# Fitting an antibody to an OmpA-like domain

A lysine sits amid the helical face of this site, its long hydrocarbon stem ending in a positive charge. It belongs to our target, an OmpA-like domain-containing protein from Flavobacteriaceae, and the sequence shown may be just one domain. All structures and binding effects here are computed, not measured.

Target: MYFDFDRYNIRKDAAVELAKILVAMEEYPEIVINIESHTDQRGSEEYNEILSAKRAASTRSWLIENGIAVERLTAKGYGESQPLINCNEGDCSDDDHQLNRRSVFLVQE

Starting antibody Fv: VH: EVQLVESGPSLVKPSQTLSLTCSVTGDSKTPMNWNWIRKFPGNKLEFMGYIFDTGLAYYKPSLKSRISITRDTSKNQYFLQLNSVTAEDTATYYCARDIFFFSAGGETMAYWGQGTSVTVSS VL: DIQMTQTTSSLSASLGDGITISCRASQDISNYLNWYQQKPDGTVKLLIYYASNLQSGVPSRFSGSGSGTDYSLTISNLEQEDIATYFCQQNSGLLYTFGGGTKLEIK

The predicted pose of the binder on its target:
């Protein structure tokens, strides 16, 4: 699921993806999900660490408020350290930066 | 009912460290950020920093060299340390808990403690 | 830092009146603006979030409006319990900042 530049709010398209995760977690009550969140490679590493932590917390909080037990979820921000598209070599489009601004859901078991 | 209570000394001498505790009670279903805010005698509010449930903290840049925010999750307590205080640190100190307004407002400080007054004086 | 300005530091009005308190940001904050009430006893309550959304339990005589850099809190039908200082605060950036406050007195 994706975020706007410099934002951590849940977009409408992201809420649709979260609803699918919610349904899967309700169907499979033993599933634990690790939420990992990221920024694009613009701005400082220190700022991006905090921004990604806010994205992870926002994503997790949405699922908790929709009924998922807190012990079934973890949330961690990685700042700009794990890009899908490496923009430090230059030549990234706005769409490339968008692919990096994301939360990822990993099944733990 | 989530309740926040700030505690600590009401008088601190200049150059010492101010140490405050925020104690939290009641059911909390969502891990959230915990904020420290202070109000100066002129009724001006200053955001000081927040801490995530993971232990990661963010500080106002002008305070960063002398502030520390920490937590003890087993006791549901959050701590503020402010080093090398002066009379300018005389204020009422608040802790506050965020709520997420996911599609609208983001993280917003919806729950506040009553505040604790701290005077820095020799 | 995003500076928040409340040009009116104090305001006097009569019971039953309506009032408006203004708040201006030094840059576009895209409605990431909240309003707080601080009572004389020091207690603080969230009134309005995201410029115009009323927090649960807040009377409907409170309303928020604005966009971009200019925002307002309106209180209609003033009551004695509305004696307080009102603060705007932005959460557009990671560093939250507050306006200087507007003290409301009932004459």
């Amino acid at each position: 699921m994706y975020f706007d530049f410099d934002r951590y709010n849940i977009r409408k398209d992201a809420a649709v993806e979260l609803a699918k995760i919610l349904v899967a977690m309700e169907e499979y009550p033993e599933i634990v999900i690790n939420i990992e969140s990221h920024t694009d490679q613009r701005g400082s590493e220190e700022y991006n660490e905090i921004l990604s932590a806010k994205r992870a917390a926002s994503t997790r909080s949405w699922l908790i408020e929709n009924g998922i037990a807190v012990e079934r979820l973890t949330a961690k921000g990685y700042g700009e350290s794990q890009p899908l598209i490496n923009c430090n070599e230059g030549d990234c489009s706005d769409d490339d930066h968008q692919l990096n601004r994301r939360s990822v859901f990993l099944v733990q078991e | 009912e989530v309740q926040l209570v700030e505690s600590g000394p009401s008088l601190v001498k200049p150059s010492q460290t101010l140490s405050l505790t925020c104690s939290v009670t009641g059911d909390s279903k969502t891990p959230m950020n915990w904020n420290w805010i202070r109000k100066f005698p002129g009724n001006k509010l200053e955001f000081m920093g927040y801490i995530f449930d993971t232990g990661l903290a963010y500080y106002k840049p002008s305070l960063k060299s002398r502030i520390s925010i920490t937590r003890d999750t087993s006791k549901n307590q959050y701590f503020l340390q402010l080093n090398s205080v002066t009379a300018e640190d005389t204020a009422t100190y608040y802790c506050a808990r965020d709520i997420f307004f996911f599609s609208a407002g983001g993280e917003t400080m919806a729950y506040w403690g009553q505040g604790t007054s701290v005077t820095v004086s020799s | 830092d995003i500076q928040m300005t409340q040009t009116t530091s104090s305001l006097s009005a009569s019971l039953g009146d309506g009032i408006t308190i203004s708040c201006r940001a030094s840059q576009d904050i895209s409605n990431y603006l909240n309003w707080y009430q601080q009572k004389p006893d020091g207690t603080v309550k969230l009134l309005i979030y995201y410029a115009s959304n009323l927090q649960s339990g807040v009377p409907s005589r409170f309303s928020g409006s604005g966009s971009g850099t200019d925002y307002s809190l309106t209180i209609s039908n003033l009551e004695q319990e509305d004696i307080a200082t009102y603060f705007c605060q932005q959460n557009s950036g990671l560093l939250y900042t507050f306006g200087g406050g507007t003290k409301l007195e009932i004459k």

Heavy- and light-chain residues carry the prefixes H: and L:, and unprefixed residues belong to the target. Numbering runs sequentially along each chain, not by an antibody scheme.

The lysine is Lys54. The site spans helical residues between Glu46 and Val70, plus a loop from Asp6 to Ile10. Each round mutates the reference, the best design so far, and is compared with it.

## Round 1: H:Phe102Tyr

The short version for H:Phe102Tyr: likely no change in binding. In CDR-H3, either ring lies against Trp62 and Glu65, and the added hydroxyl finds no hydrogen-bond partner. Elsewhere, a backbone hydrogen bond between L:Ser92 and Arg7 disappears. The starting design remains the reference.

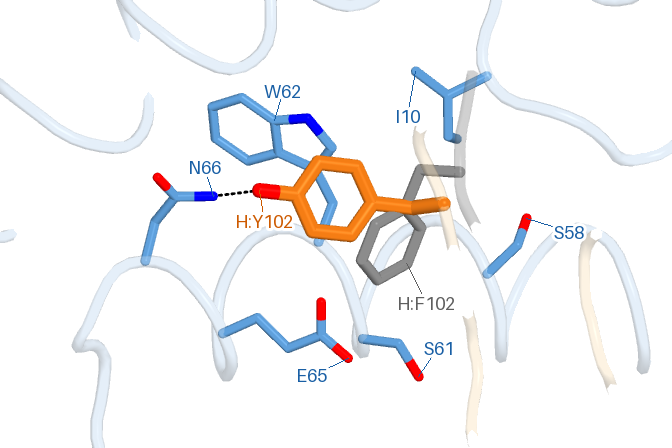
H:Phe102Tyr near Trp62 and Glu65, with the old side chain gray, the new one orange and target residues blue. Only one of the repeated predictions is pictured each time, with dashes for its possible hydrogen bonds; only those that persist from model to model count as bonds in the text.

## Round 2: H:Glu107Met

For H:Glu107Met, the computed verdict is inconsequential. This CDR-H3 glutamate rests against Lys54 and forms a salt bridge with it, whereas methionine contacts Ala57. The new nonpolar contact may offset the lost charge pair, or the pair may contribute little. Glutamate stays.

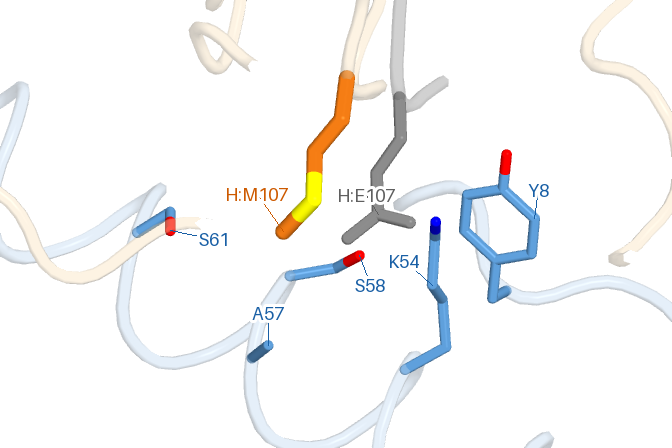
H:Glu107Met with Lys54 and Ala57.

## Round 3: H:Asp53Gly

Against the target, H:Asp53Gly makes for a worse predicted binder. The CDR-H2 aspartate forms a salt bridge with Arg60, while glycine holds no lasting contact. H:Pro31 also leaves Arg60 and Val70, and H:Phe52 leaves Ile50.

New hydrogen bonds, from H:Asn33 to Lys54 and H:Glu107 to Tyr8, apparently fail to compensate. The salt bridge may help position the neighboring residues, and the reference keeps it.

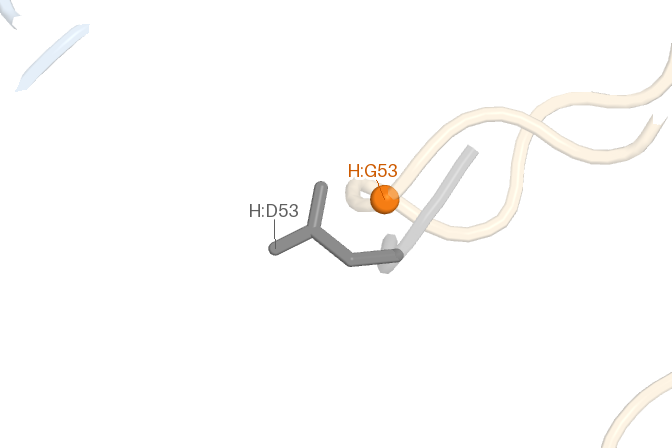
H:Asp53Gly, with the old binder overlaid on the new pose and no target residue near enough to draw.

## Round 4: H:Pro31Tyr

The short version for H:Pro31Tyr: likely better binding. In CDR-H1, proline touches Arg60, Ile64 and Val70. Tyrosine keeps the latter two, trades Arg60 for Ser61 and hydrogen-bonds to Glu65, while H:Phe100 loses contact with Ser61.

Tyrosine plausibly suits this patch because its ring covers nonpolar side chains while its hydroxyl can serve a nearby carboxylate. This variant becomes the reference.

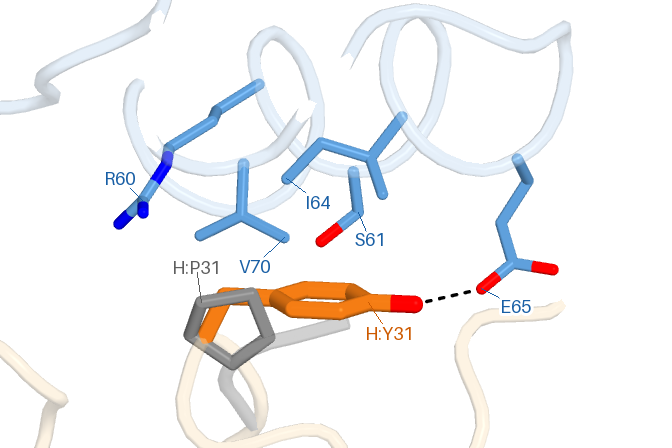
H:Pro31Tyr among Arg60, Ser61, Ile64, Glu65 and Val70.

## Round 5: L:Asn91Trp

The predicted effect of L:Asn91Trp is negligible. The CDR-L3 asparagine only grazes Tyr8, whereas tryptophan packs against it, and H:Asp98 gains a salt bridge with Lys54. These added contacts do not explain the flat result. The mutation is not kept.

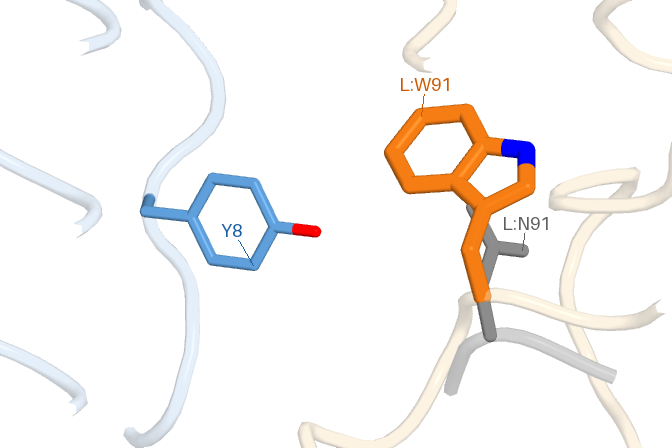
L:Asn91Trp beside Tyr8.

## Round 6: H:Asp53Gln

H:Asp53Gln makes for a much worse binder in the prediction. Glutamine is polar but neutral, so it cannot form the Arg60 salt bridge, and it merely brushes Ala57. H:Tyr50 and H:Phe52 both lose Ile50, and L:Tyr96 loses its hydrogen bond to Lys54, although H:Glu107 and L:Leu94 gain contacts.

Together with round 3, this suggests that the position needs aspartate's charge, and perhaps its short reach. The reference stands.

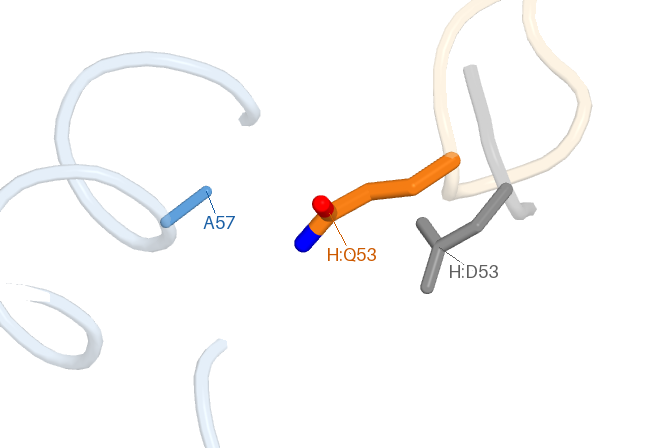
H:Asp53Gln near Ala57, with the old binder overlaid on the new pose.

## Round 7: H:Asp53Tyr/H:Ser103Asn

The short version for H:Asp53Tyr/H:Ser103Asn: likely much worse binding. Tyrosine exchanges the Arg60 salt bridge for packing against Ala57. In CDR-H3, serine's faint contact with Asn9 and Ile10 gives way to an asparagine with no regular partner.

The two effects cannot be separated, though the result fits the earlier losses at H:Asp53. Neither mutation is kept.

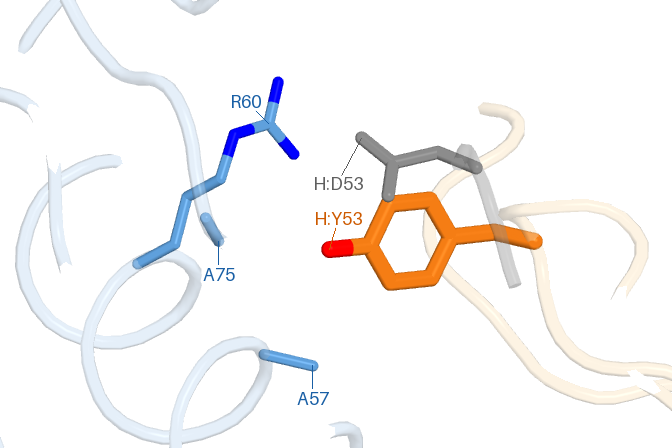
H:Asp53Tyr with Ala57, Arg60 and Ala75.

## Round 8: H:Leu56Ile/H:Phe102Leu

The computed verdict on H:Leu56Ile/H:Phe102Leu is little change. In CDR-H2, leucine lies against Glu49 and Ile50, which isoleucine scarcely reaches. H:Leu102 retains Trp62 and Glu65, but lacks the contacts with Ile10 and Ser61 that phenylalanine makes in the current reference.

Neighbors may be filling in: H:Phe100 shifts from Tyr8 to Ser61 and Trp62, and H:Gly105 takes over a backbone hydrogen bond with Ile10. The pair appears tolerated but is not adopted.

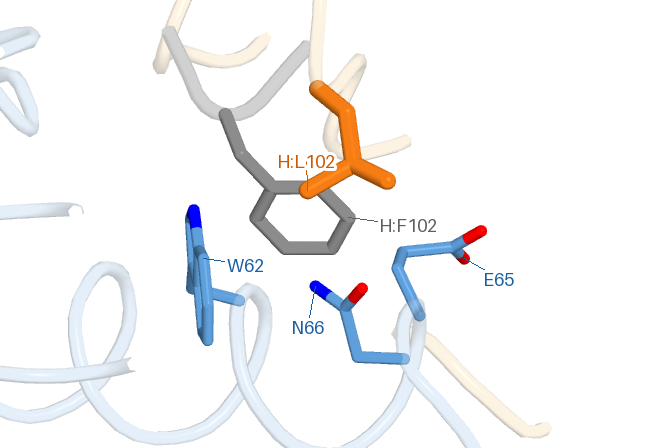
H:Phe102Leu near Trp62, Glu65 and Asn66, with the old binder overlaid on the new pose.

## Round 9: H:Leu56Asn

Against the target, H:Leu56Asn is expected to give a far weaker binder. Asparagine abandons Glu49 and Ile50 and only skims Ala53. H:Tyr50 and H:Phe52 lose Ile50 too, and H:Tyr50 replaces L:Tyr96 as a hydrogen-bond partner of Lys54.

Since the isoleucine variant holds up with only light contact, the likely requirement is nonpolar character in the cluster around Ile50, more than an exact shape. Leucine stays.

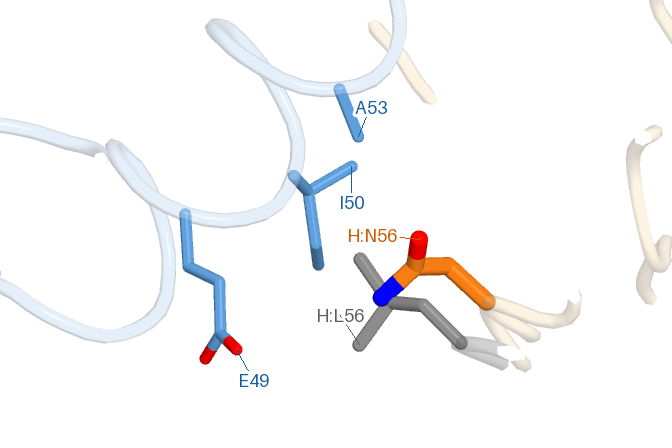
H:Leu56Asn with Glu49, Ile50 and Ala53.

## Round 10: H:Glu107Tyr/L:Gly93Asn

The short version for H:Glu107Tyr/L:Gly93Asn: likely better binding. Glutamate's Lys54 salt bridge and Tyr8 contacts go. Tyrosine instead lies along Lys54, Ala57, Ser58 and Ser61, hydrogen-bonding to Ser61 and to the backbone of Ala57 and Ser58. In CDR-L3, asparagine hydrogen-bonds to Asp6, where glycine has no consistent contact.

Small helix residues leave room for a ring to approach the backbone, which may favor tyrosine, but this round alone cannot divide the credit. Both mutations enter the reference.

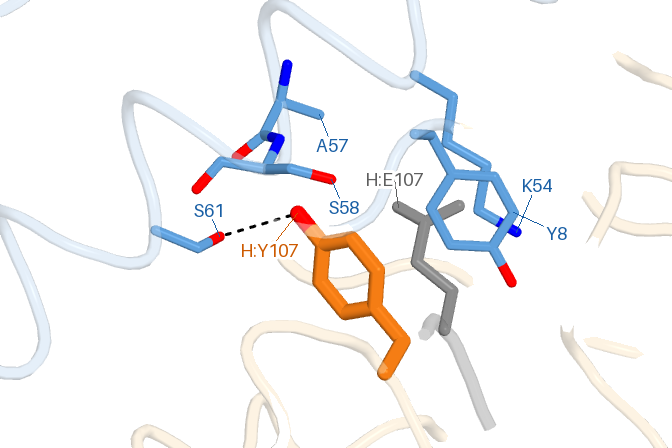
H:Glu107Tyr alongside Lys54, Ala57, Ser58 and Ser61.

## Round 11: L:Ile29Phe

For L:Ile29Phe, the computed verdict is beneficial. Both the old and new CDR-L1 side chains make only glancing contact with Arg7, so direct contact does not explain the gain.

Elsewhere, H:Phe100 moves from Ser58 to Ile10, H:Phe102 gains Glu65 and H:Tyr107 gains Tyr8, while L:Ser30 and L:Tyr32 lose contacts with Arg7. The larger residue may subtly reseat the antibody. This variant becomes the reference.

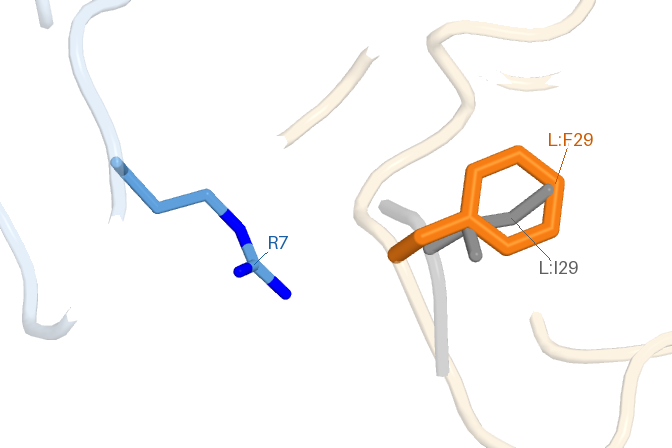
L:Ile29Phe near Arg7.

## Round 12: H:Tyr50Arg/L:Tyr96Phe

H:Tyr50Arg/L:Tyr96Phe makes for a far worse predicted binder. In the reference, H:Tyr50 of CDR-H2 leans on Lys54 and L:Tyr96 of CDR-L3 hydrogen-bonds to it. The variant cannot be placed reliably on the target, so its contacts are unknown.

Arginine could bring a positive charge near the lysine, and phenylalanine lacks the bonding hydroxyl. Either or both might be responsible, and both tyrosines stay.

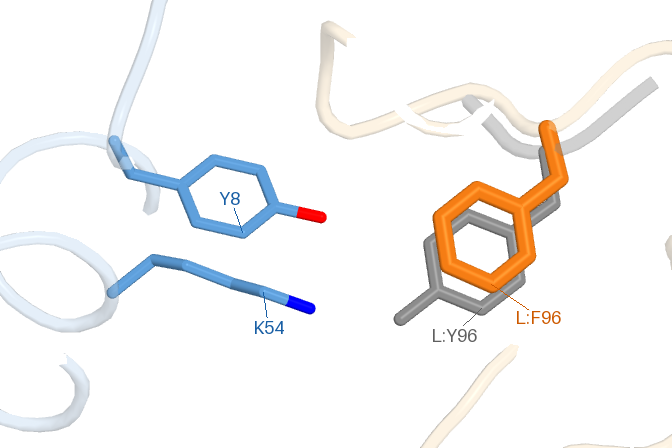
L:Tyr96Phe with Tyr8 and Lys54.

## Round 13: L:Asn93Ser

The short version for L:Asn93Ser: likely no change in binding. Serine keeps the backbone hydrogen bond that asparagine now makes with Tyr8, but drops the bond to Asp6. That bond therefore seems to add little, hinting that H:Tyr107 matters more in round 10. The reference retains asparagine.

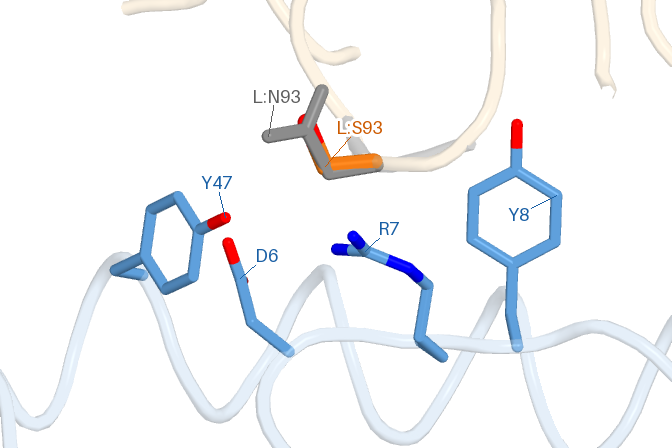
L:Asn93Ser among Asp6, Arg7, Tyr8 and Tyr47.

## Round 14: H:Phe100Lys/L:Asn91Ile

The computed verdict on H:Phe100Lys/L:Asn91Ile is strongly detrimental. The CDR-H3 phenylalanine spans Ile10, Ser61, Trp62 and Glu65, while lysine touches only Glu65. That glutamate also loses its salt bridge with H:Lys29 and its hydrogen bond with H:Tyr31. L:Ile91 preserves asparagine's backbone hydrogen bond with Tyr8.

Lost aromatic packing is the likelier cause, particularly as light-chain position 91 tolerates tryptophan, but neither mutation is tested alone. The reference is unchanged.

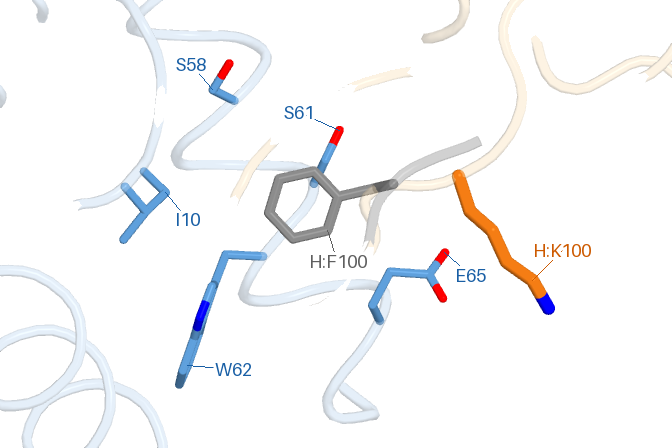
H:Phe100Lys with Ile10, Ser61, Trp62 and Glu65.

## Round 15: H:Tyr107Glu

Against the target, H:Tyr107Glu makes for a much worse binder in the model. Glutamate restores the Lys54 salt bridge and contacts Tyr8, but forfeits tyrosine's hydrogen bonds along Ala57, Ser58 and Ser61. H:Met32 moves against the helix, while H:Tyr31 loses Ile64 and H:Phe52 loses Ala57.

This reversal isolates the value of H:Tyr107, which stays. Since methionine only matches glutamate in round 2, the advantage probably lies in combining a ring with a hydroxyl.

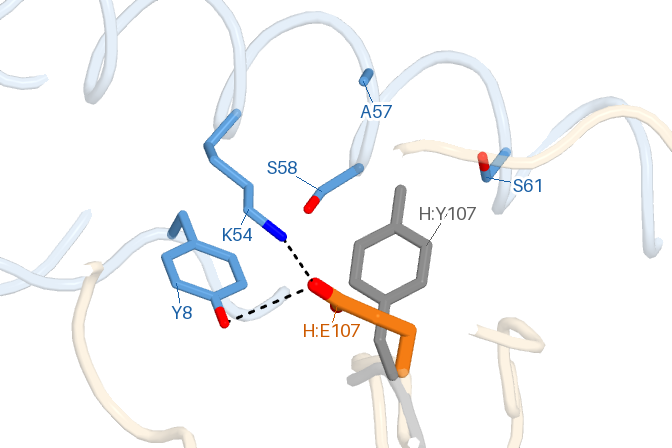
H:Tyr107Glu with Tyr8, Lys54, Ala57, Ser58 and Ser61.

## What this target wants

The best design is the reference from round 11, carrying H:Pro31Tyr/H:Glu107Tyr/L:Ile29Phe/L:Gly93Asn. It is predicted to bind far better than the starting antibody, with a confidently modelled interface.

Final design: VH: EVQLVESGPSLVKPSQTLSLTCSVTGDSKTYMNWNWIRKFPGNKLEFMGYIFDTGLAYYKPSLKSRISITRDTSKNQYFLQLNSVTAEDTATYYCARDIFFFSAGGYTMAYWGQGTSVTVSS VL: DIQMTQTTSSLSASLGDGITISCRASQDFSNYLNWYQQKPDGTVKLLIYYASNLQSGVPSRFSGSGSGTDYSLTISNLEQEDIATYFCQQNSNLLYTFGGGTKLEIK

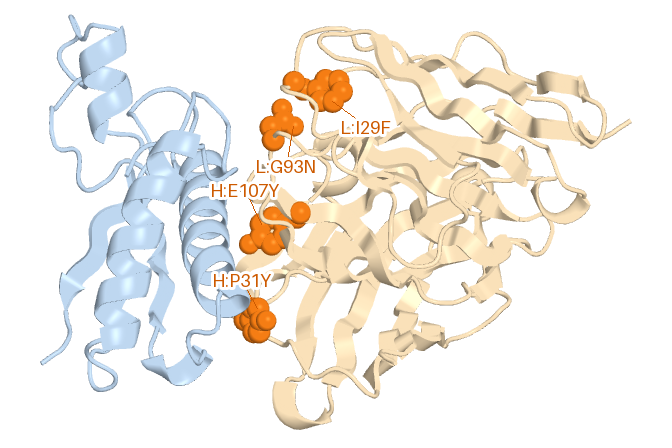
The final complex, with the target pale blue, the binder pale orange and side chains that differ from the start as orange spheres.

The predictions favor tyrosines along the helix: H:Tyr107 beside Lys54, Ser58 and Ser61, and H:Tyr31 at Ile64 and Glu65. They also favor a negative charge facing Arg60, supplied by H:Asp53, and nonpolar cover for Ile50, where H:Leu56 joins H:Phe52, H:Tyr58 and L:Leu94. L:Phe29 appears to help indirectly.

With less certainty, because the evidence comes from paired mutations, they favor an aromatic H:Phe100 between Ile10 and Trp62, and H:Tyr50 and L:Tyr96 around Lys54. Heavy-chain position 102 accepts several bulky side chains, and light-chain positions 91 and 93 allow some latitude.

The predictions argue against neutralizing H:Asp53, making H:Leu56 polar, or placing positive charges at H:Tyr50 or H:Phe100. At Lys54, they prefer a tyrosine lying along the helix to a glutamate that pairs with the charge.